Variants of a minibinder against a DUF1507 family protein

A tyrosine, ringed by binder side chains in the starting model, marked the helical binding site of the target, a DUF1507 family protein from Enterococcaceae. Nothing was assayed: all structures and effects on binding were computed.

Target sequence: MLLNIIKDDALEALNQEASKIRQLITNQRNYQCITQCKAFEEVVDTQMFGFSKQVEYAQKIGILTREEGTKLIVSLEQELNQVYGLVYDEQKKKDLSNERK

Starting binder, 77 residues: GRREREAQEIYDEYKAKLEAEPSPVGVFFIFSEALWLFPDLLAEEPESDEDLQAARRITYAFFDVKDRRLDEAVAAQ

Folding the sequences together gives this model.
């Protein structure tokens, strides 16, 4: 009972952190920086490292299993890779459009 | 620069909170709160690359404080 309540609160905190990372990438201004701004990539990398440390921490204190932690990390990484791909493809389309008559 | 000073202020405040918290679960939630603050600080365009890298080094140093604090809190159980 008590451990399940703590686990639910911890999962909520981790999901909030994941949502923050997604917001950094999908923000219109930050979105434009992903393909053109080294500093923004470094911020996202720092955030992903911090998220990974938090998941590892939850595993070490017994709130999450290793499998649950891996699922959270892989799921977020897959989502970020999809967003990066979309940003890159959209910028490439804009560049091609600007090159046309 | 400004980003470095602000990162140091967050570091100092949250390091003190982590050191005062006796439970591993409490340490987890204090660290989660700090994680919200560092990325917002770093997301803005910095005054210089040097300012950004200094702020990032402080952020990574804070992650190391968390790791040490976790080990101490678990050992005290």
């Amino acid at each position: 009972m008590l451990l399940n309540i703590i686990k639910d609160d911890a999962l909520e905190a981790l999901n909030q952190e994941a949502s923050k990372i997604r917001q950094l990438i999908t923000n219109q201004r930050n979105y434009q920086c992903i393909t053109q701004c080294k500093a923004f990539e470094e911020v996202v990398d720092t955030q992903m490292f911090g998220f990974s440390k938090q998941v590892e921490y939850a595993q070490k204190i017994g709130i999450l299993t290793r499998e649950e932690g891996t699922k959270l990390i892989v799921s977020l990484e897959q989502e970020l890779n999809q967003v990066y791909g979309l940003v890159y493809d959209e910028q490439k389309k804009k560049d091609l459009s600007n090159e046309r008559k | 620069g400004r980003r470095e000073r602000e990162a140091q202020e967050i570091y100092d405040e949250y390091k003190a909170k982590l050191e005062a918290e006796p439970s591993p679960v409490g340490v987890f939630f204090i660290f989660s709160e700090a994680l919200w603050l560092f990325p917002d600080l770093l997301a803005e365009e910095p005054e210089s690359d040097e300012d950004l890298q200094a702020a990032r080094r402080i952020t990574y140093a804070f992650f190391d404080v968390k790791d040490r604090r976790l080990d101490e809190a678990v050992a005290a159980q």

That tyrosine, target Y57, lay near K53, Q54, K60 and I61 at one end of the site, with E42 and T46 toward the other. The binder covered this surface with its second and third helices. Each design was made from, and compared with, the best so far, called the incumbent.

The first design carried F63D, replacing a helix 3 phenylalanine that rested on target F49 and G50. Predicted affinity was retained, and the starting binder remained the incumbent. The aspartate only grazed F49, suggesting that the ring's packing was dispensable.

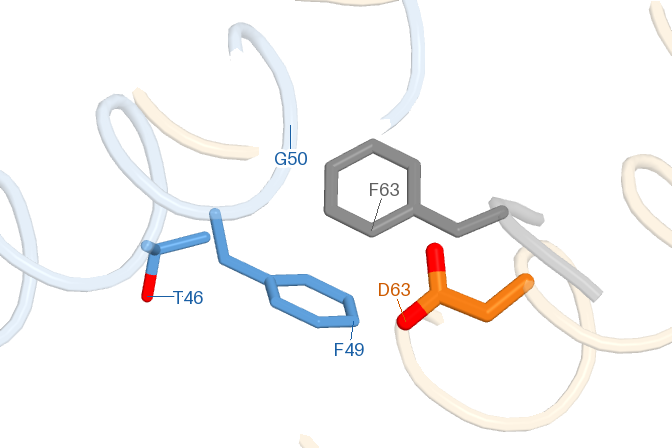
F63D beside target T46, F49 and G50, with the old side chain gray, the new one orange and target residues blue. In every panel, a dashed line is a polar contact in that particular model; some don't hold up in repeat predictions, and the text doesn't count them.

P24Y + F28S altered helix 2, where P24 touched target Y57 and I61, and F28 sat among A10, L14, Q54, Y57, A58 and I61. The pair was flagged as probably looser than the incumbent. No reliable bound arrangement emerged. Stripping a ring from a largely hydrophobic pocket could explain this, but the mutations were not separated.

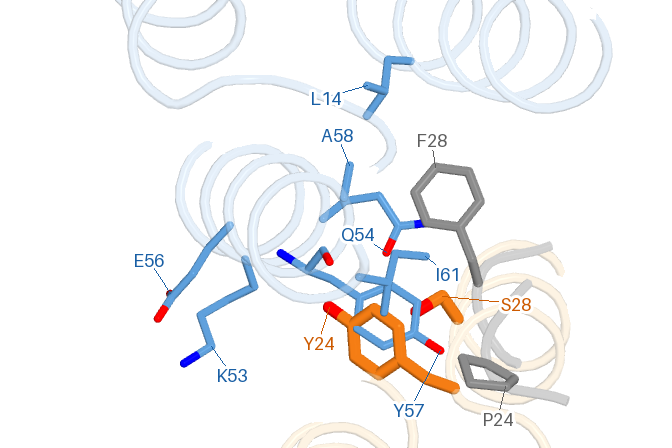
P24Y + F28S laid onto the earlier design's pose, with target L14, Q54, Y57, A58 and I61 among the residues drawn.

In W36S + L70F, the outgoing helix 2 tryptophan had lain against target Q16 and K20, and the helix 3 leucine against Y57 and K60. The computed affinity exceeded the incumbent's, and both mutations were carried forward. S36 still touched K20, while F70 additionally reached I61, which binder P24 released. Broader coverage by the ring may have helped, although neither mutation could be credited alone.

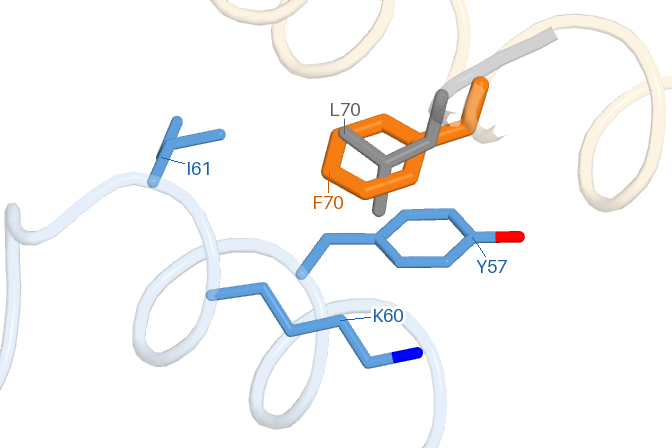
L70F with target Y57, K60 and I61.

F70I exchanged that ring, spanning target Y57, K60 and I61, for a branched aliphatic side chain. Modelled affinity held level, and the incumbent stayed. I70 kept only Y57, while binder F28 gained a contact with target I63. The ring's wider reach thus appeared unnecessary.

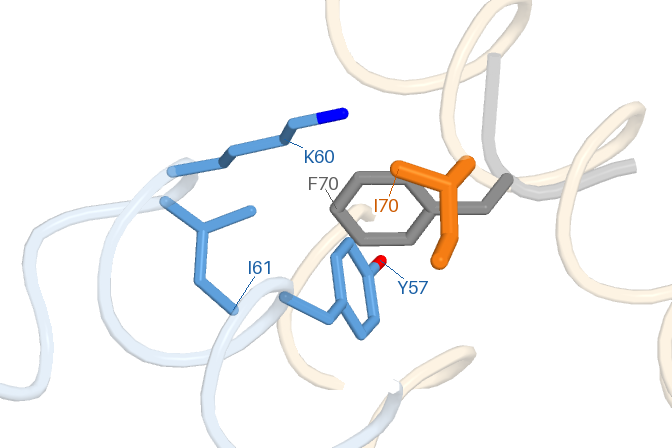
F70I with target Y57, K60 and I61.

Y60S + F70I combined the same exchange with replacement of a helix 3 tyrosine lying on target T46 and F49. This design was predicted to be far looser than the incumbent and could not be placed on the target with confidence. Since F70I alone had been neutral, suspicion fell on Y60S or the combination. Serine, being short and a poor helix former, may have supported this stretch badly.

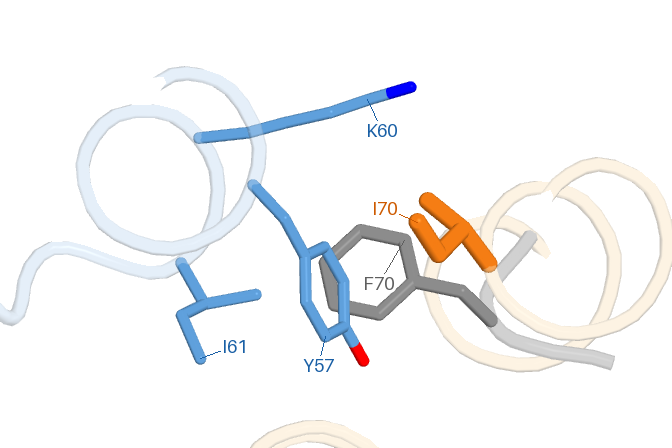
The F70I mutation of Y60S + F70I, with target Y57, K60 and I61.

K66A shortened a helix 3 lysine that packed against and hydrogen-bonded to target Y57, close to the likewise positive K53. The predicted affinity far exceeded the incumbent's, and K66A was adopted. Alanine scarcely reached Y57, and binder F28 lost a backbone hydrogen bond with Q54, but binder F31 gained G50 and K53, and V25 gained I61. Removing charge repulsion and bulk plausibly let helix 2 settle more closely.

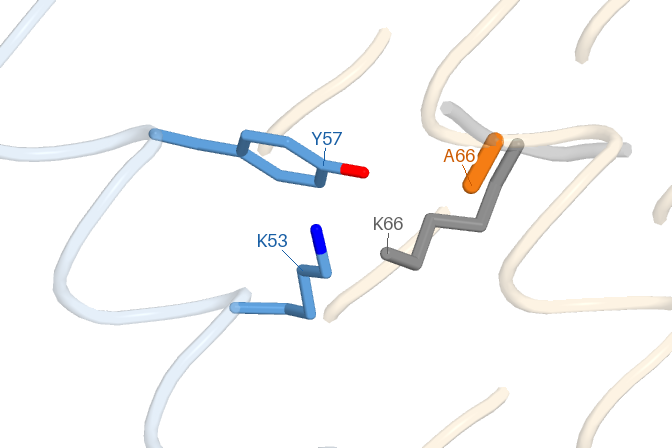
K66A with target K53 and Y57.

R56L removed a helix 3 arginine that lay along target E42 and hydrogen-bonded to its backbone and to T46. Expected affinity was unchanged, as was the incumbent. The leucine and binder F63 both leaned on T46, so nonpolar contact may have offset the lost bonds.

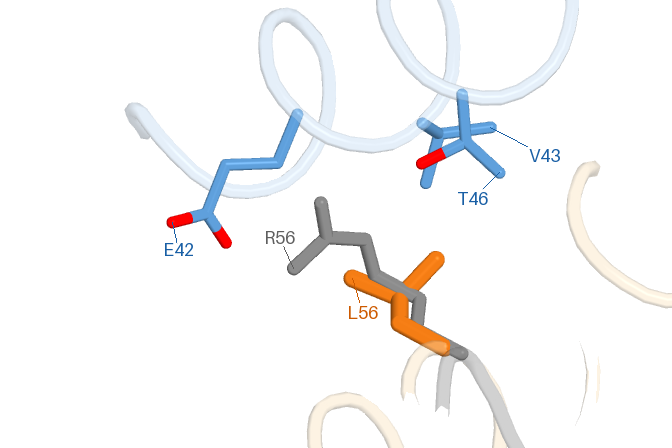
R56L with target E42, V43 and T46.

R56D reversed the charge of the same arginine, beside target E42 and T46. Its modelled binding was indistinguishable from the incumbent's, and it was not adopted. Aspartate touched V43 and hydrogen-bonded to T46, while binder Q53 and Y60 lost their hydrogen bonds to the target. With basic, nonpolar and acidic residues all accepted, position 56 seemed permissive.

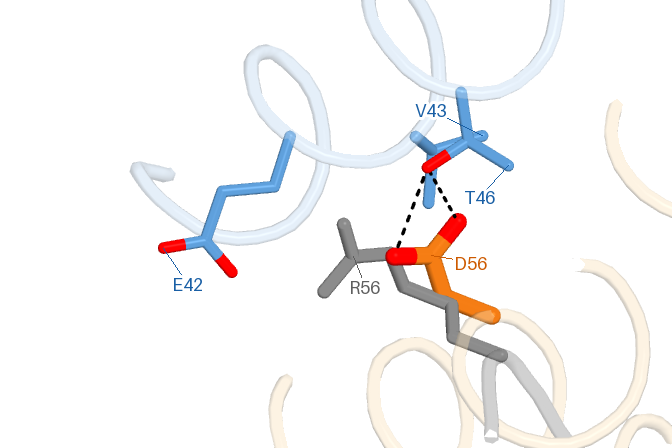
R56D with target E42, V43 and T46.

Y60K replaced the binder tyrosine that covered target T46 and F49 and, in this incumbent, hydrogen-bonded to T46. The computed affinity about equalled that of the incumbent, which was kept. Lysine only brushed T46, and binder F63 picked up contact there. An aromatic residue was apparently not required in this background; lysine may preserve the helix better than serine.

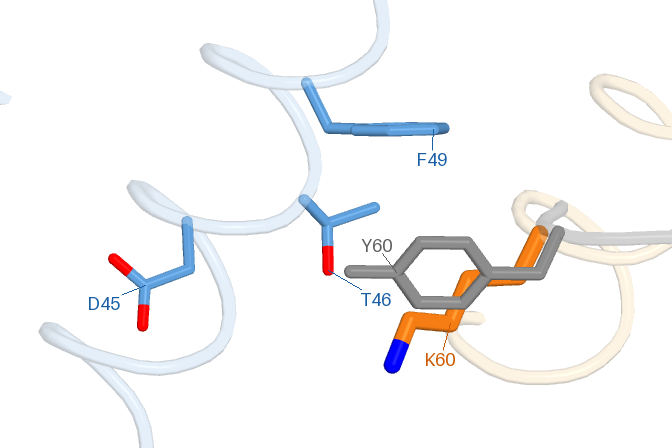
Y60K with target D45, T46 and F49.

F28H + F31V changed two helix 2 rings: F28, in the pocket bounded by target A10, L14, A58 and I61, and F31, across G50, K53, Q54 and Y57. Predicted affinity fell far below the incumbent's. H28 stayed in the pocket but lost L14, and V31 kept only Y57. Burying a polar ring and shrinking its neighbor could both be costly, though their shares were unresolved.

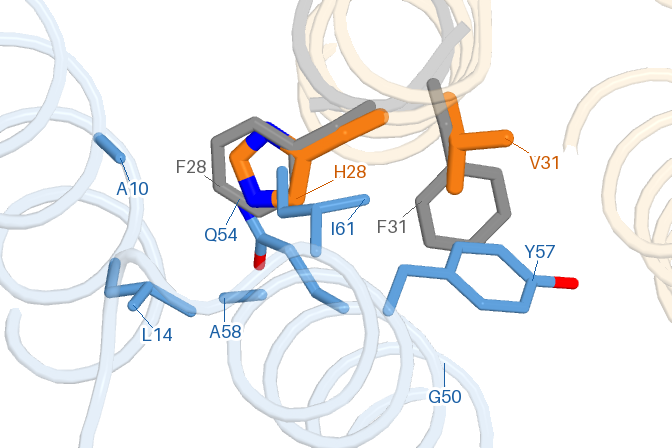
F28H + F31V with target A10, L14, G50, Q54, Y57, A58 and I61.

F31H + A66M replaced the same F31 ring, over target G50, K53, Q54 and Y57, and the alanine at the fringe of Y57. The model flagged the pair as probably looser than the incumbent. M66 met Y57, but H31 touched only Q54, while binder F28 lost Y57 and V25 lost I61. Polarity at 31, renewed bulk at 66, or both may have unsettled helix 2.

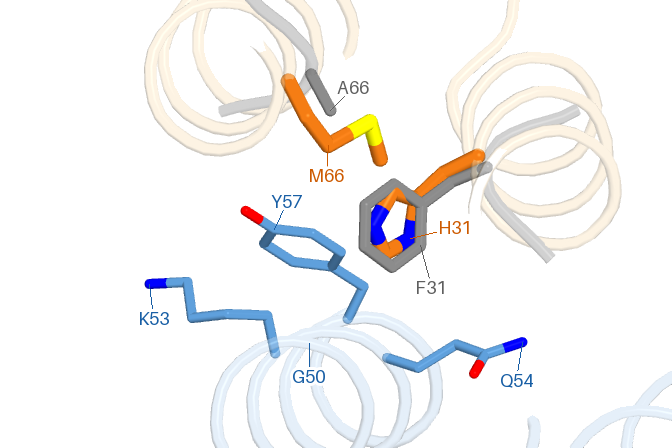
F31H + A66M with target G50, K53, Q54 and Y57.

Q53R substituted a helix 3 glutamine hydrogen-bonded to target E42. The expected affinity matched the incumbent's, and glutamine was kept. Despite its complementary charge, arginine found no lasting partner, suggesting that the original bond contributed little.

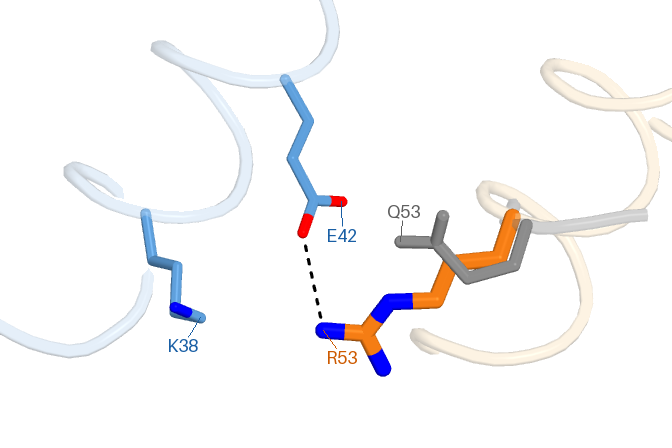
Q53R with target K38 and E42.

S32E + Y60R altered a helix 2 serine hydrogen-bonded to target Q54 and the tyrosine on T46 and F49. Modelled affinity diminished relative to the incumbent. E32 pressed against A13 and Q54 without that bond, and R60 made no stable contact. The earlier tolerance of lysine at binder position 60 hinted that glutamate fitted poorly at 32, but neither mutation was examined alone.

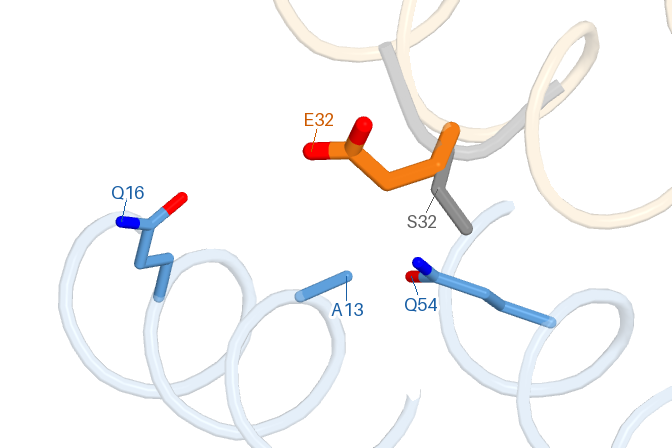
S32E with target A13, Q16 and Q54.

P39S replaced a helix 2 proline resting on target K20 and Q47. It was predicted to bind more tightly and became the incumbent. Serine hydrogen-bonded to E17 and added a backbone hydrogen bond with Q47; binder S36 gained a bond to K20, although L42 lost V43. A small hydroxyl-bearing residue, free of proline's backbone constraint, probably suited this polar patch.

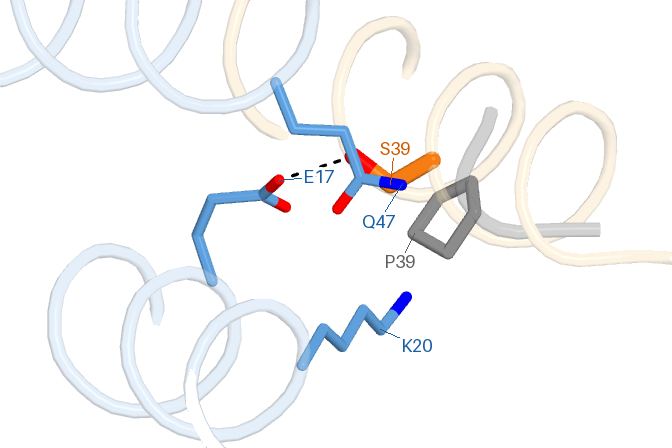
P39S with target E17, K20 and Q47.

F70N put an amide in place of the ring covering target Y57, K60 and I61. The computed affinity was on a par with the incumbent's, so phenylalanine stayed. Asparagine kept Y57 and hydrogen-bonded to K60, while binder D67 approached the similarly charged target E56. Polar contact may have substituted for lost packing.

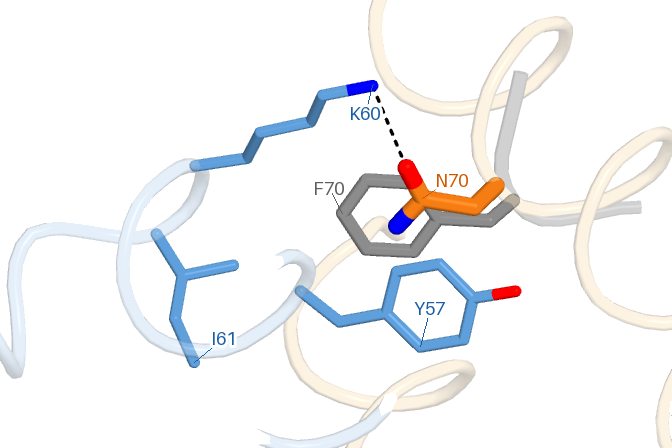
F70N with target Y57, K60 and I61.

V25G removed a helix 2 side chain that touched target I61. Predicted affinity was retained, without displacing the incumbent. Glycine hardly reached I61, implying that this peripheral contact mattered little.

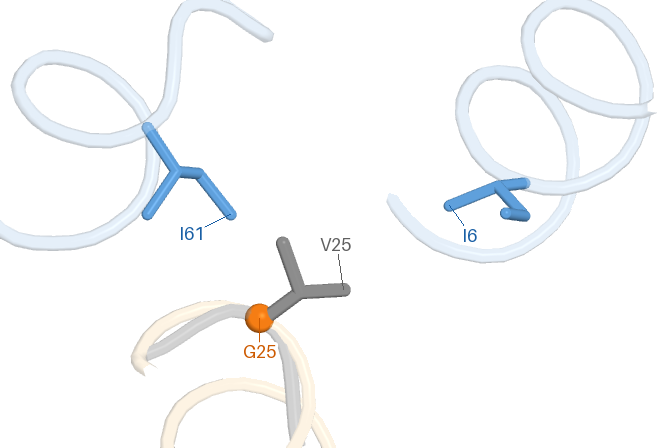
V25G with target I6 and I61.

Q53E turned the glutamine bonded to target E42 into an acid. In the model it was about as tight as the incumbent, which stood. The hydrogen bond gave way to neighboring negative charges, while a similar pairing of binder D49 with E42 disappeared, so one repulsion may simply have replaced another.

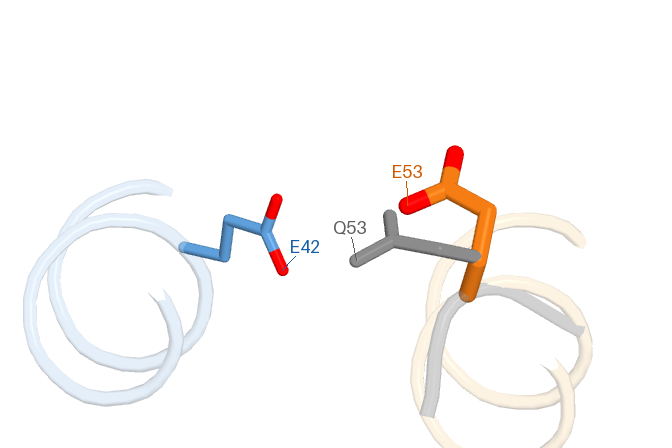
Q53E with target E42.

The best design overall carried W36S + P39S + K66A + L70F. Its interface was modelled with confidence, and its predicted binding ranked far above that of the starting binder.

Final sequence: GRREREAQEIYDEYKAKLEAEPSPVGVFFIFSEALSLFSDLLAEEPESDEDLQAARRITYAFFDVADRRFDEAVAAQ

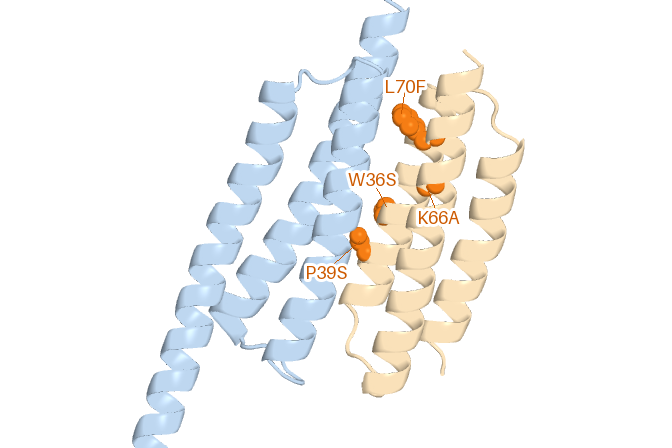
The final complex, with the target pale blue, the binder pale orange and side chains differing from the start as orange spheres.

The predictions favored large hydrophobic rings at binder positions 28 and 31, the first filling the pocket by target A10, L14 and A58, the second lying across G50, K53, Q54 and Y57. They also favored a small, uncharged residue at 66, near target K53 and Y57, and serine at 39, facing E17 and Q47. Serine at 36 and phenylalanine at 70 helped as a pair, though 70 also accepted isoleucine or asparagine. Salt bridges from binder D40 to target K20 and from binder D67 to target K53 were present but untested. Binder positions 25, 53, 56 and 63 tolerated every replacement tried, and 60 tolerated lysine.

The predictions disfavored lysine at binder position 66 and proline at 39. On the evidence of paired mutations only, they also argued against smaller or polar residues at 28 and 31, glutamate in place of the hydrogen-bonding serine at 32, and serine at 60.